Biochemist: Which surface of the target, a Coprobacillaceae alpha/beta hydrolase, does this 70-residue minibinder cover?

Structural biologist: The C-terminal helix and tail, plus neighbouring strands and loops, mostly through the binder's third helix. All structures and binding effects here are computed, with no experimental measurements behind them.

Biochemist: The target is: MKKLAVLFPGIGYHCDKPLLYYSKKCLSAYGYEIIEVNYKHFPHMKDKDELIKQAEDIGYKQAEEILKDIPFSTYDEILFVSKSIGTAISARFNEEHHVNAYSIYFTPLSATFKYSLNGIAFHGTNDPWAKTNLIQCACDEAHIPLILYRDANHSLECGDVLVDISNLHDIFLHVIEAIQTVYPL

The starting binder, our first parent sequence, is: MLAIIRKYALQMRKAKTAKEMEKVKKKFVKFVEKDGGKFTEREQRIAMHLYYRMINKVKMLAKREKKKKK

The two are predicted to dock like this:
Amino acid sequence: MKKLAVLFPGIGYHCDKPLLYYSKKCLSAYGYEIIEVNYKHFPHMKDKDELIKQAEDIGYKQAEEILKDIPFSTYDEILFVSKSIGTAISARFNEEHHVNAYSIYFTPLSATFKYSLNGIAFHGTNDPWAKTNLIQCACDEAHIPLILYRDANHSLECGDVLVDISNLHDIFLHVIEAIQTVYPL
Amino acid sequence: MLAIIRKYALQMRKAKTAKEMEKVKKKFVKFVEKDGGKFTEREQRIAMHLYYRMINKVKMLAKREKKKKK
């Protein structure tokens, strides 16, 4: 059984940050091959709306280059684990390249919902990049289970380390349960 | 009931067209309607995840099939 997990980070939230780090540890322990889409650069952007669109386009081109030779059709199971703008990049990749990956969406943006989605989403209610009511409505419409973390920011953190560790534990209980819907891990 | 739920998950994985996936989804819904009252809490959550995955796989396959016709 060949299993692949592709990590799509955010801008400034690299694959060694807690959500993606523990995803790598968890999935590697379950026998997933791990590929990281580590972006090389993003230009400086001043306009918030143009920032998101430009970041998606720039990151998407880099993701396509990194993943160009991956034989997705040879894998029995493919997961995309993504953060922030990476949720939009991964959803776009999944749709345009017909990968059919199940996805973990950490802190999705409104831009993410332009694409066909299949996964589970995690949102912090104090996230300045995404309004909770808009994310709730978008997830309901897209049939994406949504887990909320009260007072958590765009890193799914509250600033109290013990609460943040407890929330991480809860996050990965949900991640593992969602992945097990097809096969026991 | 978990073993039966997972047999539907395997059928979902094998479905290659929107029509095939829709048939699997309809069979799963009938199973849940008949036997869902017997589910444990864990089985209820797994069944919900599976149902949402089936809905989204139908949508993805249908969208892909429309693009091929253009």

True or false: the binder swap N56H would boost affinity.

Structural biologist: False; predicted affinity falls sharply. Asn56, in helix 3, touches the target's Leu117 and Asn118 and hydrogen-bonds to its His143 backbone. With histidine, no reliable binding arrangement emerges, so the cause is unclear.

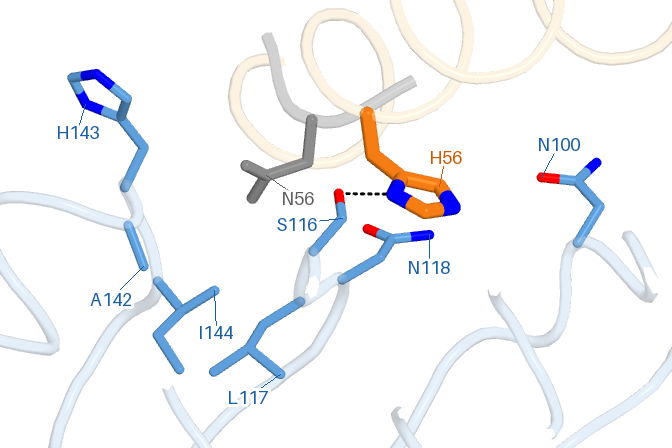
N56H near the target's Leu117, Asn118 and His143, with the old side chain gray, the new one orange and target residues blue. These views use one predicted model apiece and draw its polar contacts as dashes; the text follows the consensus of the predictions, so the two can differ.

Biochemist: Briefly: R13M+K63E and binding?

Structural biologist: Badly impaired, in the prediction. Arg13, in helix 1, hydrogen-bonds to the target's Asp76 backbone, and Lys63, in helix 3, pairs with its Glu95. Methionine cannot donate that bond and glutamate might repel Glu95, but this design's placement is uncertain.

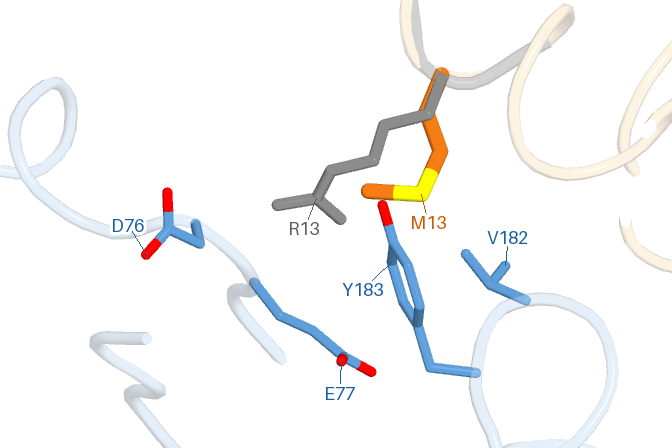
R13M overlaid on the parent's pose, near the target's Asp76 and Val182.

Biochemist: If M60N were made, would binding suffer?

Structural biologist: Yes, severely, as modelled. Met60, in helix 3, rests against the target's Asn100. Shorter, polar asparagine may fail to fill that space, though its own contacts are unresolved.

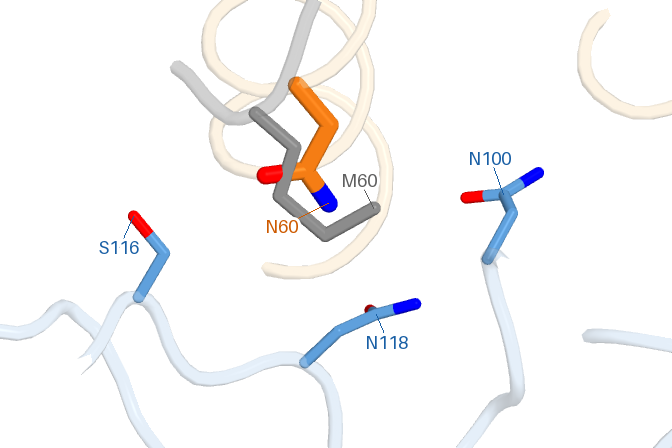
M60N beside the target's Asn100 and Asn118.

Biochemist: True or false: R42S+K59E would raise affinity.

Structural biologist: False; computed affinity plunges. In helix 3, Arg42 only grazes the target's Gln180, while Lys59 hydrogen-bonds to its His143. The swaps remove two positive charges and add a negative one, but without a dependable pose I cannot apportion blame.

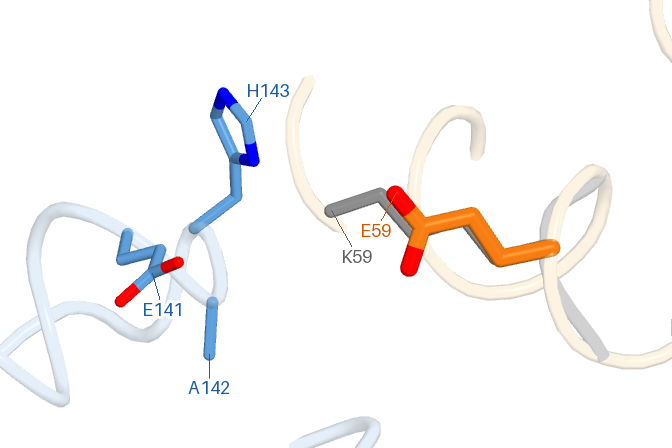
K59E superimposed on the parent's pose, near the target's Glu141 and His143.

Biochemist: What about R6F+R13K?

Structural biologist: Predicted binding weakens. Arg6, in helix 1, lies against the target's Pro184, and Arg13 against its Asp76. Lysine keeps the charge at 13, yet the pair leaves the binder without a trustworthy placement.

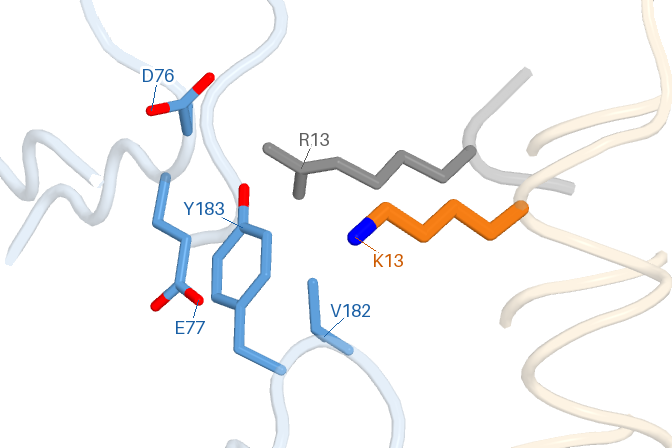
R13K near the target's Asp76 and Glu77.

Biochemist: Would K63W hurt binding?

Structural biologist: Yes, the predicted loss is large. Bulky, neutral tryptophan cannot keep Lys63's salt bridge to the target's Glu95. Either size or charge could matter, since where the ring sits is unsettled.

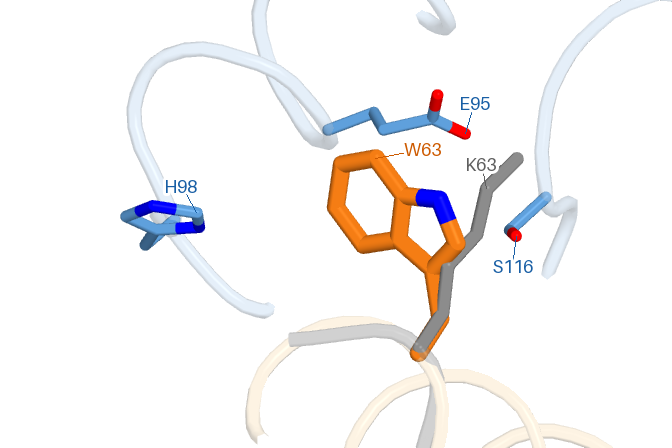
K63W laid onto the parent's pose, near the target's Glu95 and His98.

Biochemist: True or false: R13H+R64D would strengthen binding.

Structural biologist: False; it is predicted to be far weaker. Arg13 reaches the target's Asp76, and Arg64, late in helix 3, leans on its His98. Both replacements are shorter and may fall out of reach, but no convincing pose shows this.

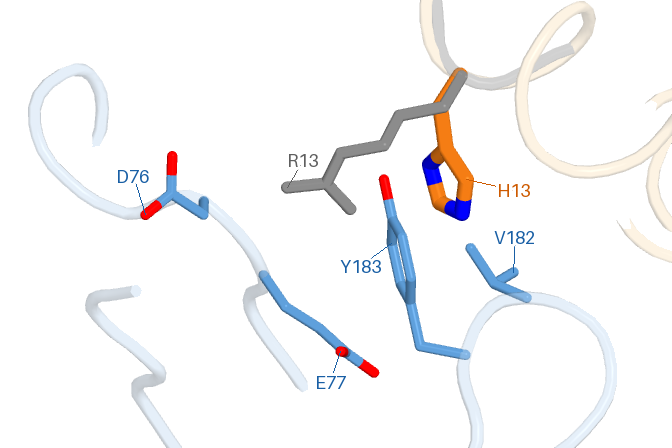
R13H placed on the parent's pose, near the target's Asp76 and Tyr183.

Biochemist: Briefly: H49Y and binding?

Structural biologist: Improved, by prediction. His49, in helix 3, contacts the target's Pro145, Ala178 and Thr181. Tyrosine keeps the first two, adds Ile120 and Glu177, and hydrogen-bonds to His174, while the binder's Leu50 picks up Thr181. The longer ring probably fills this largely nonpolar patch better, with its hydroxyl finding a partner at the edge. This becomes the parent sequence.

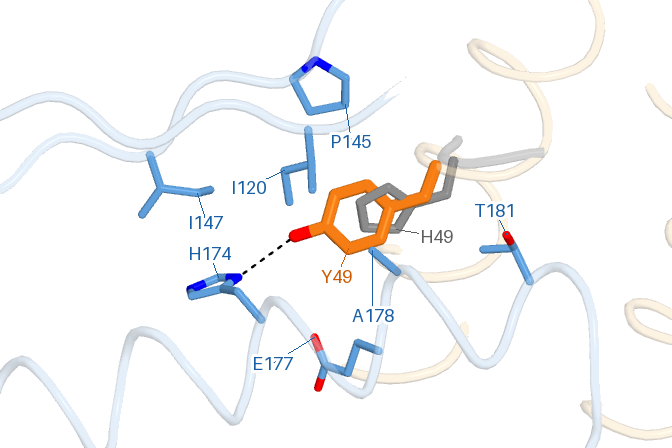
H49Y among the target's Ile120, Pro145, His174 and Ala178.

Biochemist: If I55Y+N56Y were made, would binding suffer?

Structural biologist: No, it is expected to hold about steady. In helix 3, Tyr55 touches the target's His143 as isoleucine does. Tyr56 stays against Asn118 but trades the His143 backbone bond for one to Asn100. The binder's Ala9, Leu10 and Met12 gain contacts, while its Arg6, Arg42 and Lys59 lose theirs. These may cancel out, and Asn56's original bond appears replaceable. The parent sequence stays.

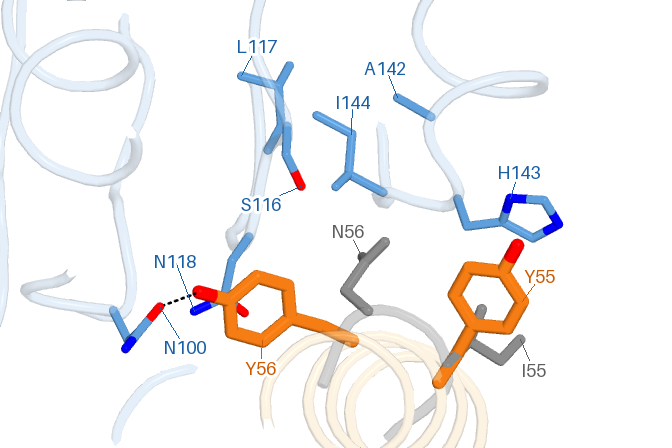
I55Y+N56Y beside the target's Asn100, Asn118 and His143.

Biochemist: True or false: I46F+K59L would increase affinity.

Structural biologist: False; modelled affinity drops steeply. Position 46, in helix 3, shifts from the target's Glu177 to Gln180 and Thr181, and Leu59 touches His143 without lysine's hydrogen bond. The binder's Arg53 gains a bond to the target's Asn118, but its Arg6, Arg42 and Met60 lose contacts. Perhaps the larger ring nudges the helix, though neither swap is isolated.

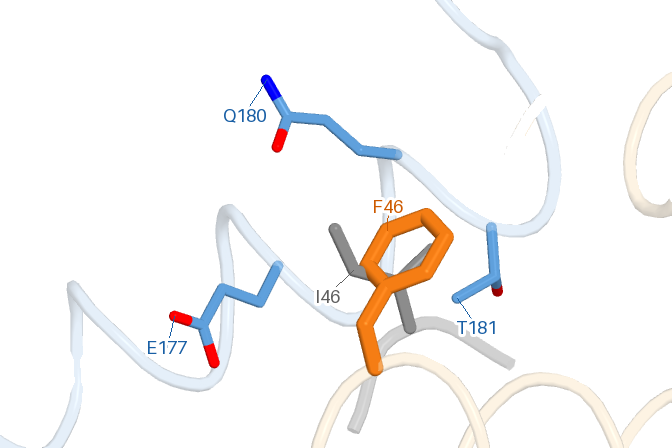
I46F near the target's Glu177, Gln180 and Thr181.

Biochemist: What does R13Y+R45F do?

Structural biologist: It improves predicted binding. Arg13, by now bonded to the target's Val182 backbone, gives way to a tyrosine lying against Tyr183, Pro184 and Leu185. In helix 3, Phe45 abandons arginine's salt bridge with the target's Glu177 to meet Ile147 and His174. The binder's Ala9, Leu10 and Met12 also engage, while Arg6, Arg42 and Lys63 give up contacts. Burying nonpolar surface plausibly outweighs the lost polar links, with credit belonging to the pair. Both join H49Y in the parent sequence.

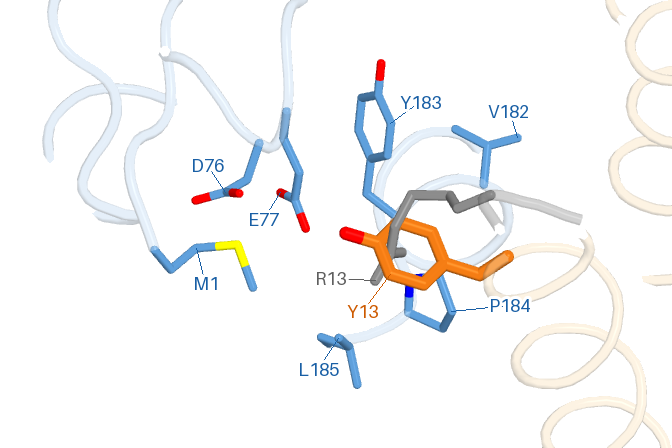
R13Y by the target's Tyr183, Pro184 and Leu185.

Biochemist: Would binding suffer with L10R+M48W?

Structural biologist: Yes, heavily, in the model. Leu10, in helix 1, covers the target's Pro184 and Leu185, whereas arginine finds no lasting partner. In helix 3, Trp48 keeps methionine's contact with the target's Pro145 and adds Leu146. Despite some gains elsewhere, the binder's Ala9 and Tyr13 leave Pro184 and its Met12 leaves Val182, suggesting a loosened hold on the tail.

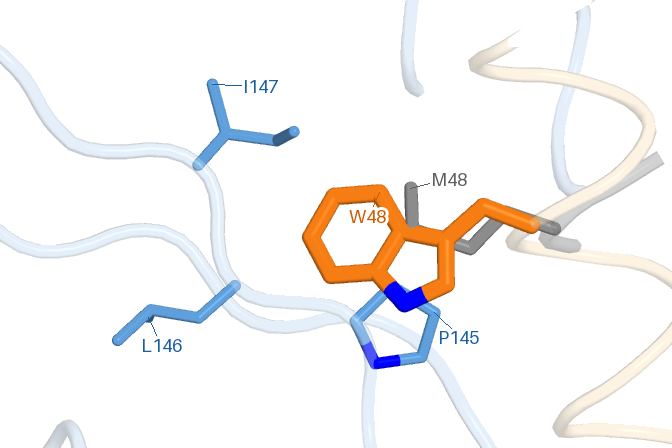
M48W beside the target's Pro145, Leu146 and Ile147.

Biochemist: True or false: R6L+R42K would boost affinity.

Structural biologist: False; the prediction is much worse. In this parent, Arg6 just brushes the target's Glu177, and Arg42 forms a salt bridge with it. Lysine preserves that charge, and the new pose is too uncertain to explain the drop.

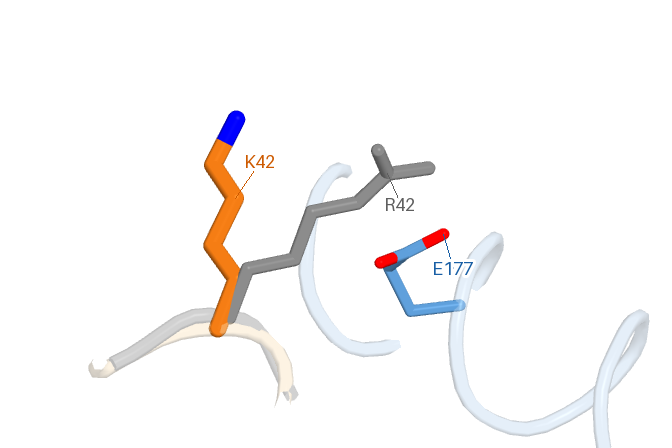
R42K overlaid on the parent's pose, by the target's Glu177.

Biochemist: And M48W+M60R?

Structural biologist: Computed binding is greatly impaired. The methionines lie against the target's Pro145 and Asn100, respectively. Added bulk or charge might disturb those fits, but no clear docking emerges.

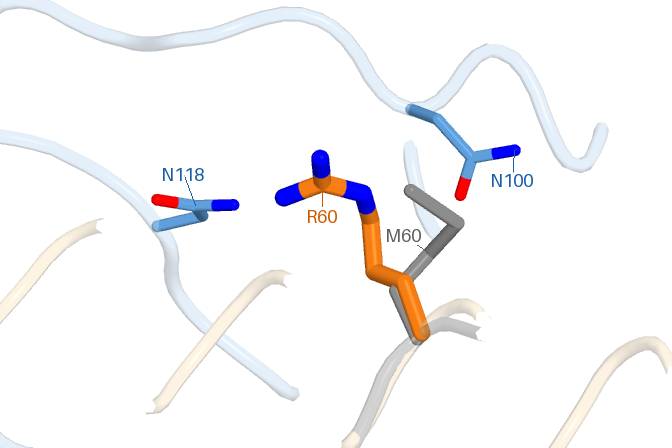
M60R superimposed on the parent's pose, near the target's Asn100 and Asn118.

Biochemist: If I46L were made, would binding suffer?

Structural biologist: Yes, predicted binding falls a long way. Ile46 nestles against the target's Glu177 and Thr181. Leucine is the same size but branches differently, so shape may matter, although its contacts cannot be assigned.

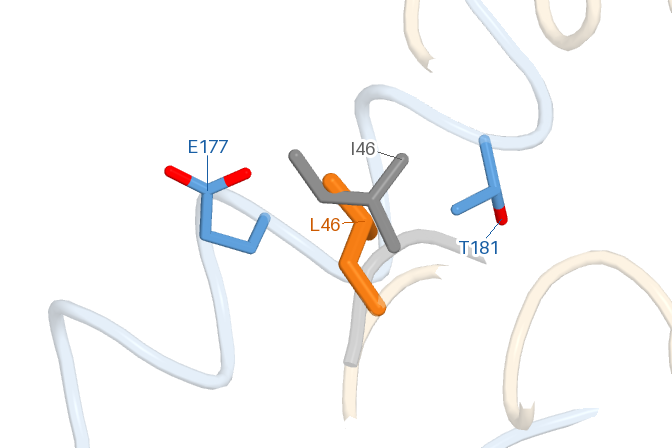
I46L beside the target's Glu177 and Thr181.

Biochemist: True or false: L10R+M60R would tighten binding.

Structural biologist: False; modelled binding is far poorer. Arg10 keeps the target's Pro184 but not Leu185, and Arg60 loses Asn100 without a stable substitute. The binder's Ala9, Met12 and Tyr13 also shed contacts at the target's C-terminal end. Charged groups seem poor replacements for this nonpolar packing, though either swap could dominate.

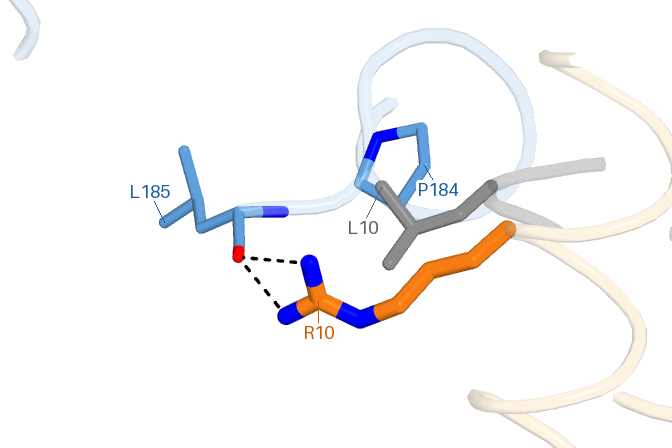
L10R near the target's Pro184 and Leu185.

Biochemist: Briefly: Y13K+K67R?

Structural biologist: A large predicted loss. Lys13 touches the target's Pro184 and bonds to its backbone, but forfeits tyrosine's contacts with Tyr183 and Leu185. At the end of helix 3, Arg67 touches the target's His98 without lysine's hydrogen bond. I suspect the missing ring, but both swaps could contribute.

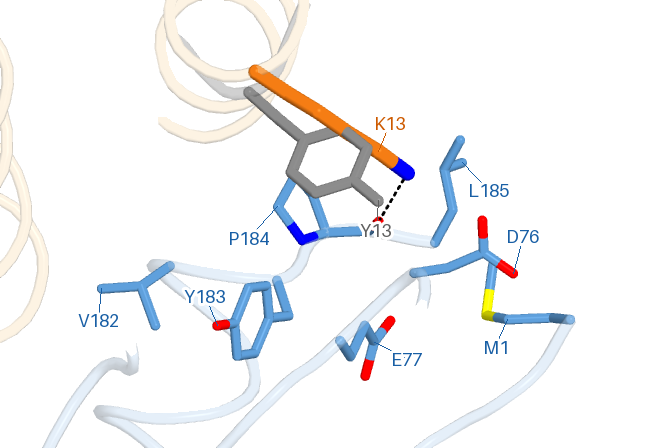
Y13K by the target's Tyr183, Pro184 and Leu185.

Biochemist: Would Y49R+R53E harm binding?

Structural biologist: Yes, drastically, by prediction. Tyr49 fills the patch around the target's Ile120 and Pro145. Arg53, a helical turn along, lies against its Tyr102 and Val182 and bonds to Asn118. Arginine at 49 and short, acidic glutamate at 53 probably fit poorly, though the resulting pose is unreliable.

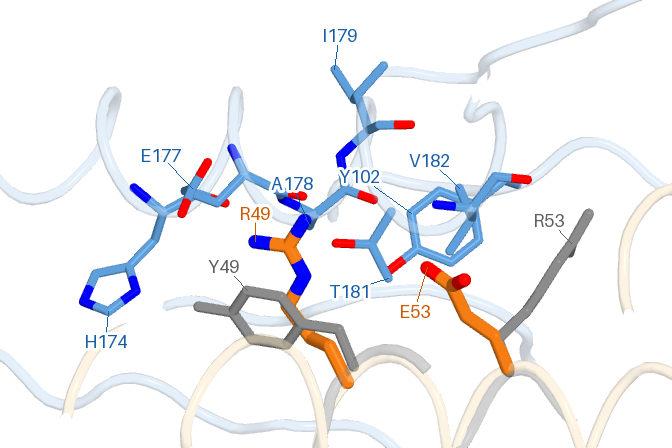
Y49R+R53E laid onto the parent's pose, near the target's Tyr102, His174 and Val182.

Biochemist: Which design is best overall?

Structural biologist: The one carrying R13Y+R45F+H49Y, predicted to bind far better than the start, with a confidently modelled interface: MLAIIRKYALQMYKAKTAKEMEKVKKKFVKFVEKDGGKFTEREQFIAMYLYYRMINKVKMLAKREKKKKK

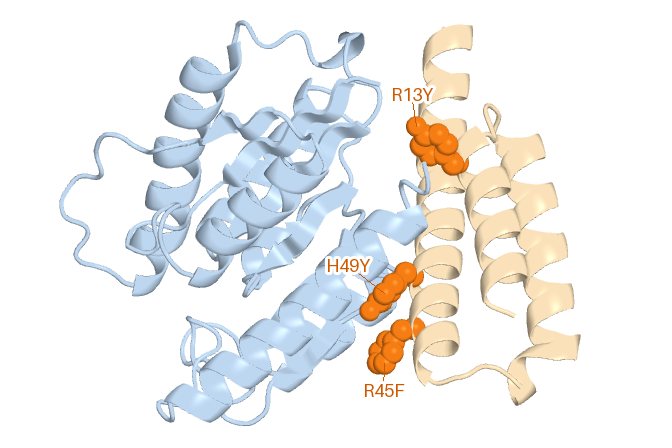
The final complex, with the target pale blue, the binder pale orange and side chains changed from the start as orange spheres.

Biochemist: So what does this target want from a binder?

Structural biologist: The predictions favor aromatic packing on its nonpolar patches. Binder position 49 suits tyrosine, which covers the target's Ile120 and Pro145 and bonds to His174. Phe45 against the target's Ile147 and Tyr13 against its tail are favored as a pair, with Leu10 supporting the tail contact.

Along helix 3, they favor keeping Ile46 against the target's Thr181 and Met60 against Asn100. The binder's Arg42, Arg53 and Lys59 supply polar links to the target's Glu177, Asn118 and His143, respectively, though none is tested alone. Positions 55 and 56 tolerate tyrosines together.

They disfavor histidine at 56, asparagine at 60, tryptophan at 63 and even leucine at 46. Designs putting charge at 10, 49 or 60, or tryptophan at 48, also fare badly, always alongside another swap.